# Reading an antibody interface on a FlgD/Vpr Ig-like domain

A phenylalanine sits on a strand of the FlgD/Vpr Ig-like domain-containing protein from Bacteria division TA06, offering a nonpolar surface in a site otherwise rich in positive charge. Here an antibody Fv is modelled against that site and altered one residue at a time. Every structure and outcome is a computational prediction, and none comes from an experiment.

Target: MGIVGVGDKGEEGGFALGEPPRLLAPNRPNPFPDATTIQYVVPGRSSGRVPVRLMIYNILGQRVRTLVDRELTPGAYTVTWDGRDSAGIQAGSGIYFCRLEAGEASDVRKLVRMRGTSSR

Starting Fv: VH: DVQLVESGGGLVQPGGSRKLSCAASGFTFSRYDMHWVRQAPEKGLEWVAYIDDYGSDKYYADTVKGRFTISRDNPKNTLFLQMTSLRSEDTAMYYCARESIGLDPTLIGLDVWGAGTTVTVSS VL: DIQLTQSPASLAVSLGQRVTISCRASESLSSNGYSAVQWYQQKPGQPPKLLIYATSKLASGVPARFSGSGSGTDFSLNIHPVEEDDIAMYFCQQLNQISATFGGGTKLEIK

Predicted complex (target, then binder):
Amino acid sequence: MGIVGVGDKGEEGGFALGEPPRLLAPNRPNPFPDATTIQYVVPGRSSGRVPVRLMIYNILGQRVRTLVDRELTPGAYTVTWDGRDSAGIQAGSGIYFCRLEAGEASDVRKLVRMRGTSSR
Amino acid sequence: DVQLVESGGGLVQPGGSRKLSCAASGFTFSRYDMHWVRQAPEKGLEWVAYIDDYGSDKYYADTVKGRFTISRDNPKNTLFLQMTSLRSEDTAMYYCARESIGLDPTLIGLDVWGAGTTVTVSS
Amino acid sequence: DIQLTQSPASLAVSLGQRVTISCRASESLSSNGYSAVQWYQQKPGQPPKLLIYATSKLASGVPARFSGSGSGTDFSLNIHPVEEDDIAMYFCQQLNQISATFGGGTKLEIK
């Protein structure tokens, strides 16, 4: 599991130090032939719900799938992408991007899908 | 302002080892996937290795698998390439390159390159 | 691995002419009907510089006389009008797989 926390919005009142917090952990498996599990963090105070969208895009910026589109409380979550687009068709081999939007925070992570039989 | 600086090249005998370094500055190194790309004298570009921003996913060209290891030290803003069992075919200028990220996550490319460091494998 | 074949290997043209450099992939680079090829310029004694990403989108600071197009297995870089500053090697690349393969390169010279 990667990092958890609020980005450079910490309570220090100054510039962020060190690495910025990450909201998306490396997906597993990666690369993946069929399905992959995506771990993400919803930041914020425990008392509120946050609008959360987690979407898969292809290398041309086209939305392939929306995996999460709901309000969630702050915390750690998981979701699985079965490798299918919004029409239920298997997405091809290649690089995809997982984009998380959680309130005003966002993060993006590359996913590597390797379908098919072998490299030819 | 954004800069990658390779070091550690030089003359090496066949079968020898060499560790290359790439120092990053002017950007948040730990947010970027990184690559090594090499160019033999008078030849084209050959991708060598990839490492993700966490340092957990690593991939290699078939020509170097089992002999080269990519790694990174994010607190020190440094990328490495450990080379072993070097062959004459490994003689090249070695570049480190940053894979782009941005507001549009689909705009992928190697957008920052170092000036390179030369490895010469010769008896 | 996907192989990229560039043509021509070299060419010389007069200032102001149009140049088209071809990049052909050994298998389709498509993903859900879309594909992406990057183009790089490498001037003598310098590292490569990103010109085009996503087949047709210009990198920051790249003049509009450069353009890219293509899909499937066939992609091209177009330069018009050619200027003296364009003397360089040009490489296509795919990042559709993590194994980021490059074409063999095209040397552009001015007559």

Numbering runs sequentially along each chain. Antibody residues are marked VH or VL, and each candidate is compared with the parent sequence, the best design so far.

## Around target Lys110 and Arg22

The first candidate carries VL Q97G, removing a CDR-L3 glutamine that only grazes target Ile95. Predicted affinity rises, and this becomes the parent sequence. The pose shifts, the glycine backbone hydrogen-bonds to target Lys110, and VL Ile98 settles against target Met114. Removing a little-used side chain may let the loop approach more closely.

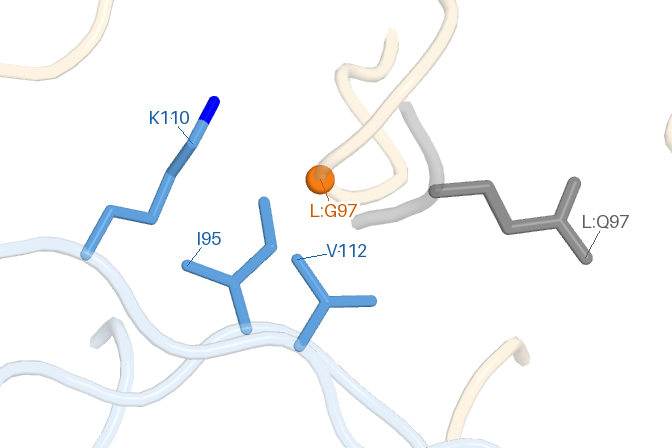
VL Q97G near target Ile95, Lys110 and Val112, with the old binder overlaid on the new pose, the old side chain gray, the new residue orange and the target blue. These views use one predicted model apiece and draw its polar contacts as dashes; a bond that most other predictions lack is treated as absent in the text.

In CDR-H2, VH D53Q replaces an aspartate that forms a salt bridge with target Arg109. The change is predicted to be neutral and is not kept. Glutamine hydrogen-bonds to target Arg22, while VH Arg31 gains a hydrogen bond to the backbone of target Pro20. These polar contacts may offset the lost charge pair.

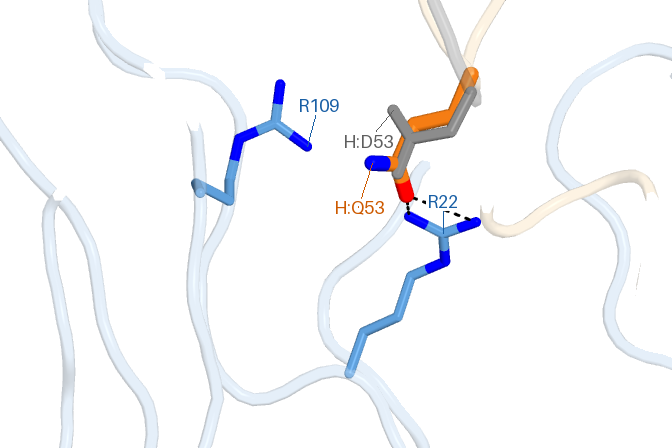
VH D53Q beside target Arg22 and Arg109.

VH E99Q takes the charge off a CDR-H3 glutamate paired with target Lys110. This is computed to be unfavorable, so glutamate stays. Glutamine still hydrogen-bonds to the lysine, and VH Arg31 gains bonds to the backbone of target Pro20 and Pro21. Because glutamate and glutamine are nearly the same size, the missing charge is the likely cost.

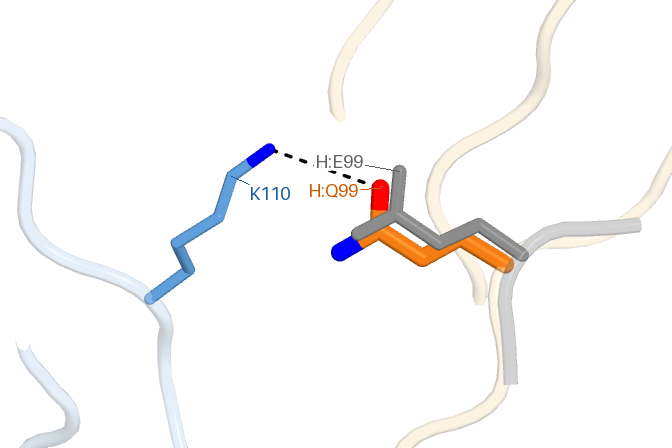
VH E99Q facing target Lys110.

VH S30A alters a CDR-H1 serine that hydrogen-bonds to target Glu19 and, through its backbone, to target Arg22. Predicted affinity holds about level, and the parent sequence stands. Alanine merely brushes target Gly14, and VH Tyr54 loses its packing against target Arg22, suggesting that the lost contacts contribute little.

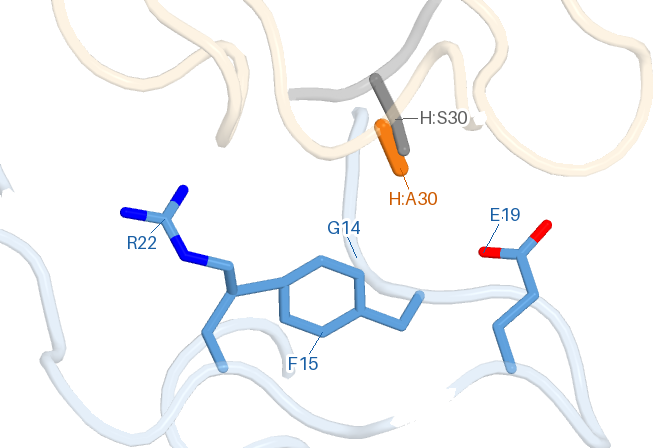
VH S30A among target Gly14, Phe15, Glu19 and Arg22.

## The aromatic patch and the CDR-H1 edge

In CDR-H3, VH P105F puts phenylalanine in place of a proline resting on target Phe97. The change is predicted to boost binding greatly and joins the parent sequence. In a shifted pose, the ring lies against target Tyr57, Arg99 and Val108, and VH Arg31 gains hydrogen bonds to the backbone of target Gly2, Pro20 and Pro21. Meanwhile, VH Ile108 leaves target Phe97 and VL Ala36 leaves target Ile59. The larger ring probably covers surface that proline cannot reach, though freeing the backbone from proline's constraint may also help.

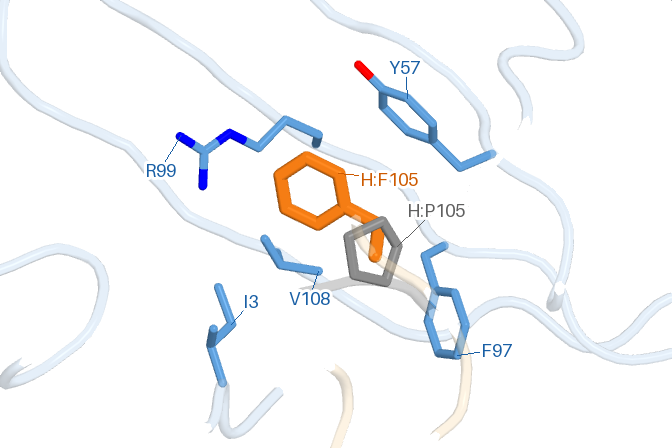
VH P105F with target Tyr57, Phe97, Arg99 and Val108.

VH T28I replaces a CDR-H1 threonine that has no lasting contact with the target. It is predicted to be tolerated, without a gain, and is set aside. The isoleucine backbone hydrogen-bonds to target Glu12, which VH Tyr32 now also bonds to and leans against. That glutamate lies in a loop, where flexibility and competition from water may limit the value of new bonds.

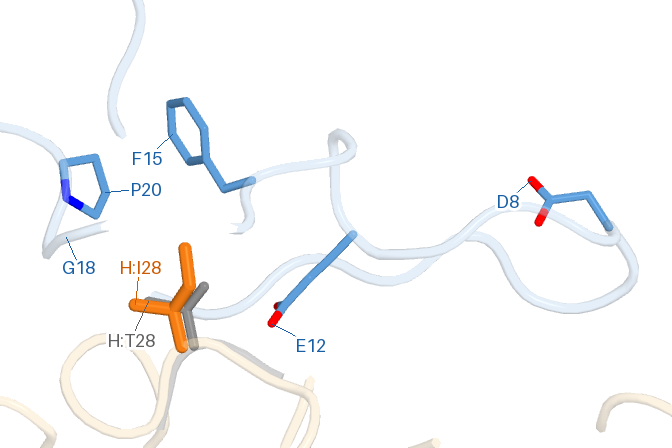
VH T28I near target Asp8, Glu12, Phe15 and Pro20.

## Along CDR-H2

VH Y59N exchanges a tyrosine lying against target Pro31 for a small amide. Predicted affinity falls, and tyrosine is retained. Asparagine finds no stable partner, although VL Ile98 picks up target Pro31 and VL Asn32 meets target Ala91. Aromatic rings stack well on proline, and these substitute contacts apparently do not repay the loss.

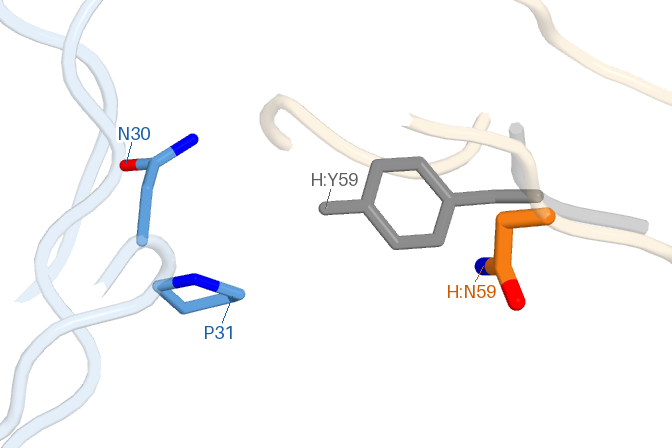
VH Y59N beside target Asn30 and Pro31.

VH D52L swaps an aspartate, salt-bridged to target Arg109, for leucine. The change is predicted to be beneficial and is carried forward. Leucine only skims target Asn30, while VH Ser30 and VH Tyr54 lose contacts with target Arg22, and VH Arg31 loses its bond to target Pro21. The contacts do not explain the improvement. One possibility is that stripping water from the aspartate costs more than its salt bridge returns.

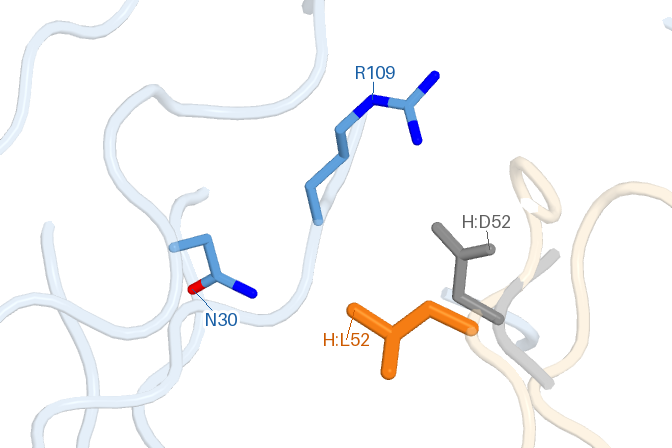
VH D52L with target Asn30 and Arg109.

Next door, VH D53W replaces an aspartate that now pairs with both target Arg22 and Arg109. This is predicted to be severely damaging, and the parent sequence is unchanged. Tryptophan lies against the same arginines but cannot balance their charge. Since glutamine is tolerated here in an earlier parent sequence, bulk is a plausible culprit. The charge may also matter more now that VH Asp52 is gone.

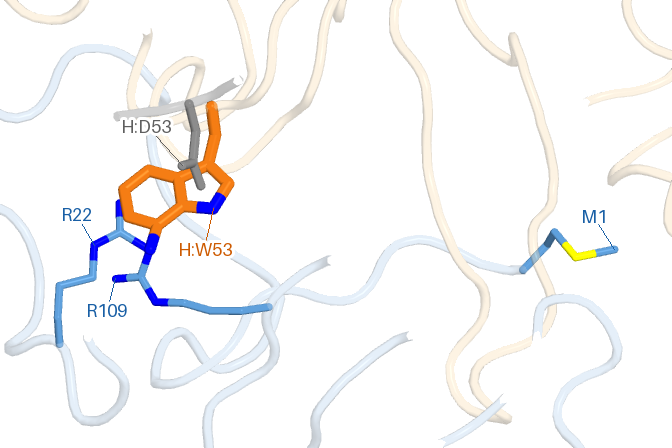
VH D53W among target Met1, Arg22 and Arg109.

## CDR-H3 and its neighboring loops

VH I101L moves the branch point of a side chain nestled against target Met1, Ile3 and Phe97, at a position whose backbone pairs with that of target Gly2 and Val4. Computed binding is essentially unchanged, so isoleucine stays. Leucine keeps all these contacts except the one with target Ile3. The preserved backbone bonds and similar nonpolar volume probably account for the tolerance.

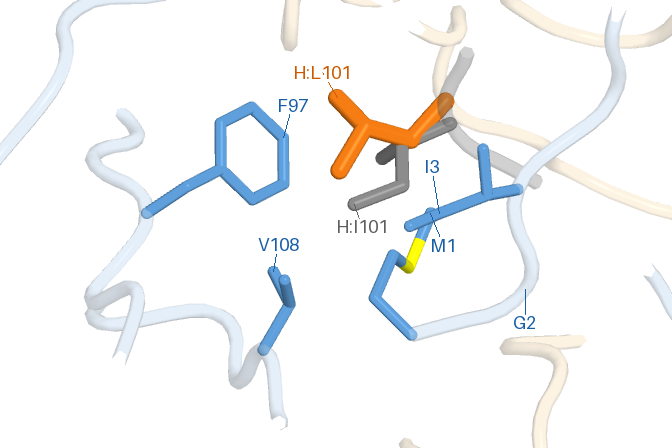
VH I101L with target Met1, Gly2, Ile3 and Phe97.

VH F105P restores the original proline, removing the ring that touches target Tyr57, Arg99 and Val108. Predicted affinity falls sharply, and phenylalanine remains. Proline reaches target Tyr57 and Phe97, but the pose shifts. The salt bridges from VH Arg31 to target Asp107 and from VH Asp33 to target Lys110 disappear, as does the bond from VH Asp57 to target Asn30. New contacts with target Phe15, Arg22 and Pro26 do not compensate. Both directions of this swap suggest that phenylalanine helps position the whole Fv.

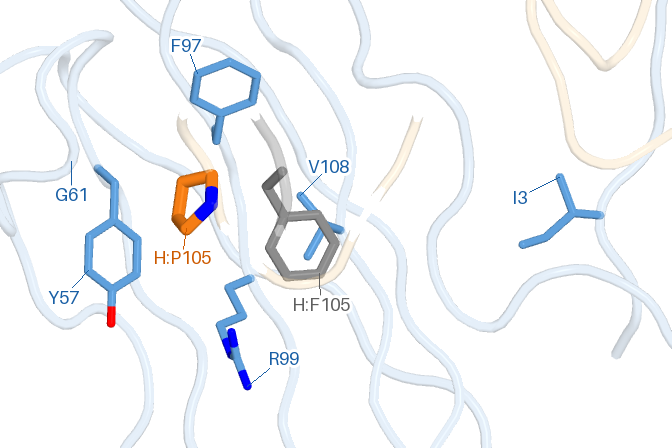
VH F105P near target Tyr57, Phe97, Arg99 and Val108.

VH R31K alters a busy CDR-H1 residue. The arginine forms a salt bridge with target Asp107, bonds to the backbone of target Gly2 and Pro20, and presses against the like-charged target Arg22. The change is predicted to be neutral and is not adopted. Lysine retains only the backbone bond to target Gly2. Relief from repulsion may balance the lost attractions, so a well-connected side chain need not be an essential one.

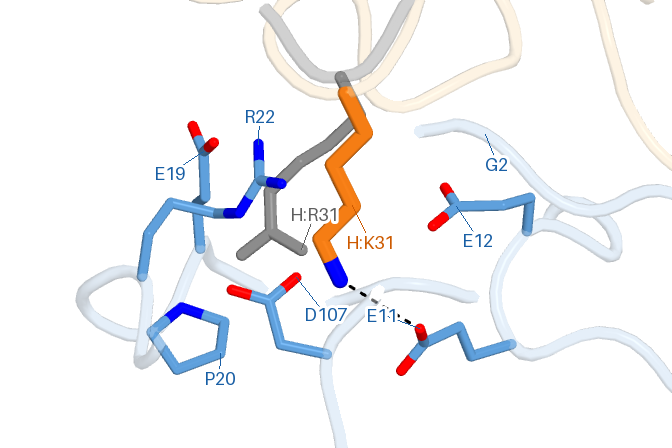
VH R31K with target Gly2, Pro20, Arg22 and Asp107.

In CDR-L1, VL N32D adds a negative charge where asparagine touches target Ala91. Predicted affinity hardly moves, leaving the parent sequence in place. Aspartate keeps that contact and bonds to the backbone of target Gly92, but VL Tyr34 releases target Leu60 and VH Asp57 loses its bond to target Asn30. The gains and losses plausibly cancel.

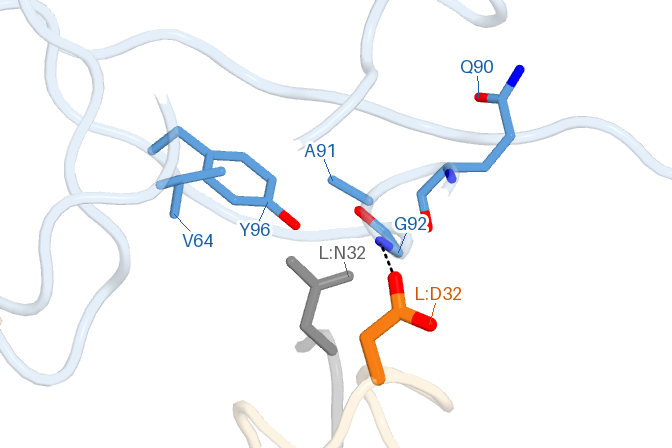
VL N32D beside target Gln90, Ala91 and Gly92.

VH L107G removes a CDR-H3 side chain that lies across target Ile59 and Phe97, at a position also bonded backbone to backbone with that isoleucine. It is predicted to diminish binding and is dropped. The backbone bond survives, and VH Ile108 moves onto target Ile95 and Phe97. However, VH Thr106 loses its bond to target Leu60, and CDR-H2 loses contacts with target Asn30 and Pro31. Leucine probably supplies both nonpolar packing and a steadier loop than glycine allows.

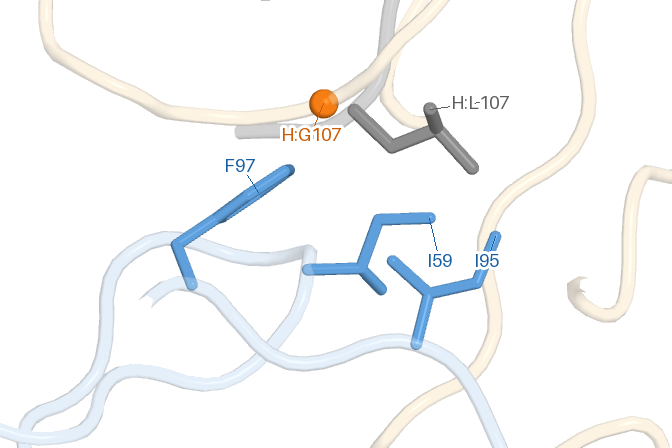
VH L107G facing target Ile59, Ile95 and Phe97.

## The whole interface

The best design combines VL Q97G, VH P105F and VH D52L. Its predicted binding is far better than that of the starting Fv, and its interface is modelled with confidence.

Final Fv: VH: DVQLVESGGGLVQPGGSRKLSCAASGFTFSRYDMHWVRQAPEKGLEWVAYILDYGSDKYYADTVKGRFTISRDNPKNTLFLQMTSLRSEDTAMYYCARESIGLDFTLIGLDVWGAGTTVTVSS VL: DIQLTQSPASLAVSLGQRVTISCRASESLSSNGYSAVQWYQQKPGQPPKLLIYATSKLASGVPARFSGSGSGTDFSLNIHPVEEDDIAMYFCQQLNGISATFGGGTKLEIK

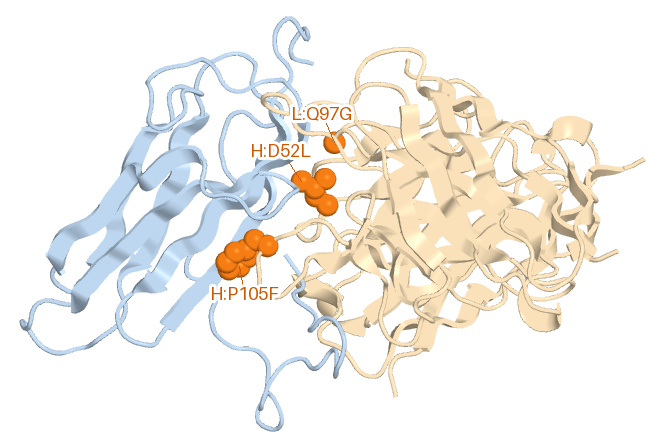
The final complex, with the target pale blue, the Fv pale orange, and VL Q97G, VH P105F and VH D52L as orange spheres.

Above all, the predictions favor a CDR-H3 that covers the surface around target Phe97. That means phenylalanine at VH 105 against target Tyr57, Arg99 and Val108, leucine at VH 107 over target Ile59 and Phe97, and either isoleucine or leucine at VH 101. In CDR-H2, they favor keeping the aromatic VH Tyr59 on target Pro31.

Charge is favored selectively. Target Lys110 is best met by an acid at VH 99, with glycine at VL 97 offering a backbone bond. Aspartate at VH 53 suits target Arg22 and Arg109, yet leucine is preferred to a neighboring acid at VH 52. The changes tried at VH 28, 30 and 31 and at VL 32 make little predicted difference. The predictions argue against proline at VH 105 and tryptophan at VH 53 most strongly, and also against neutralizing VH Glu99 or trimming the packing side chains at VH 59 and 107.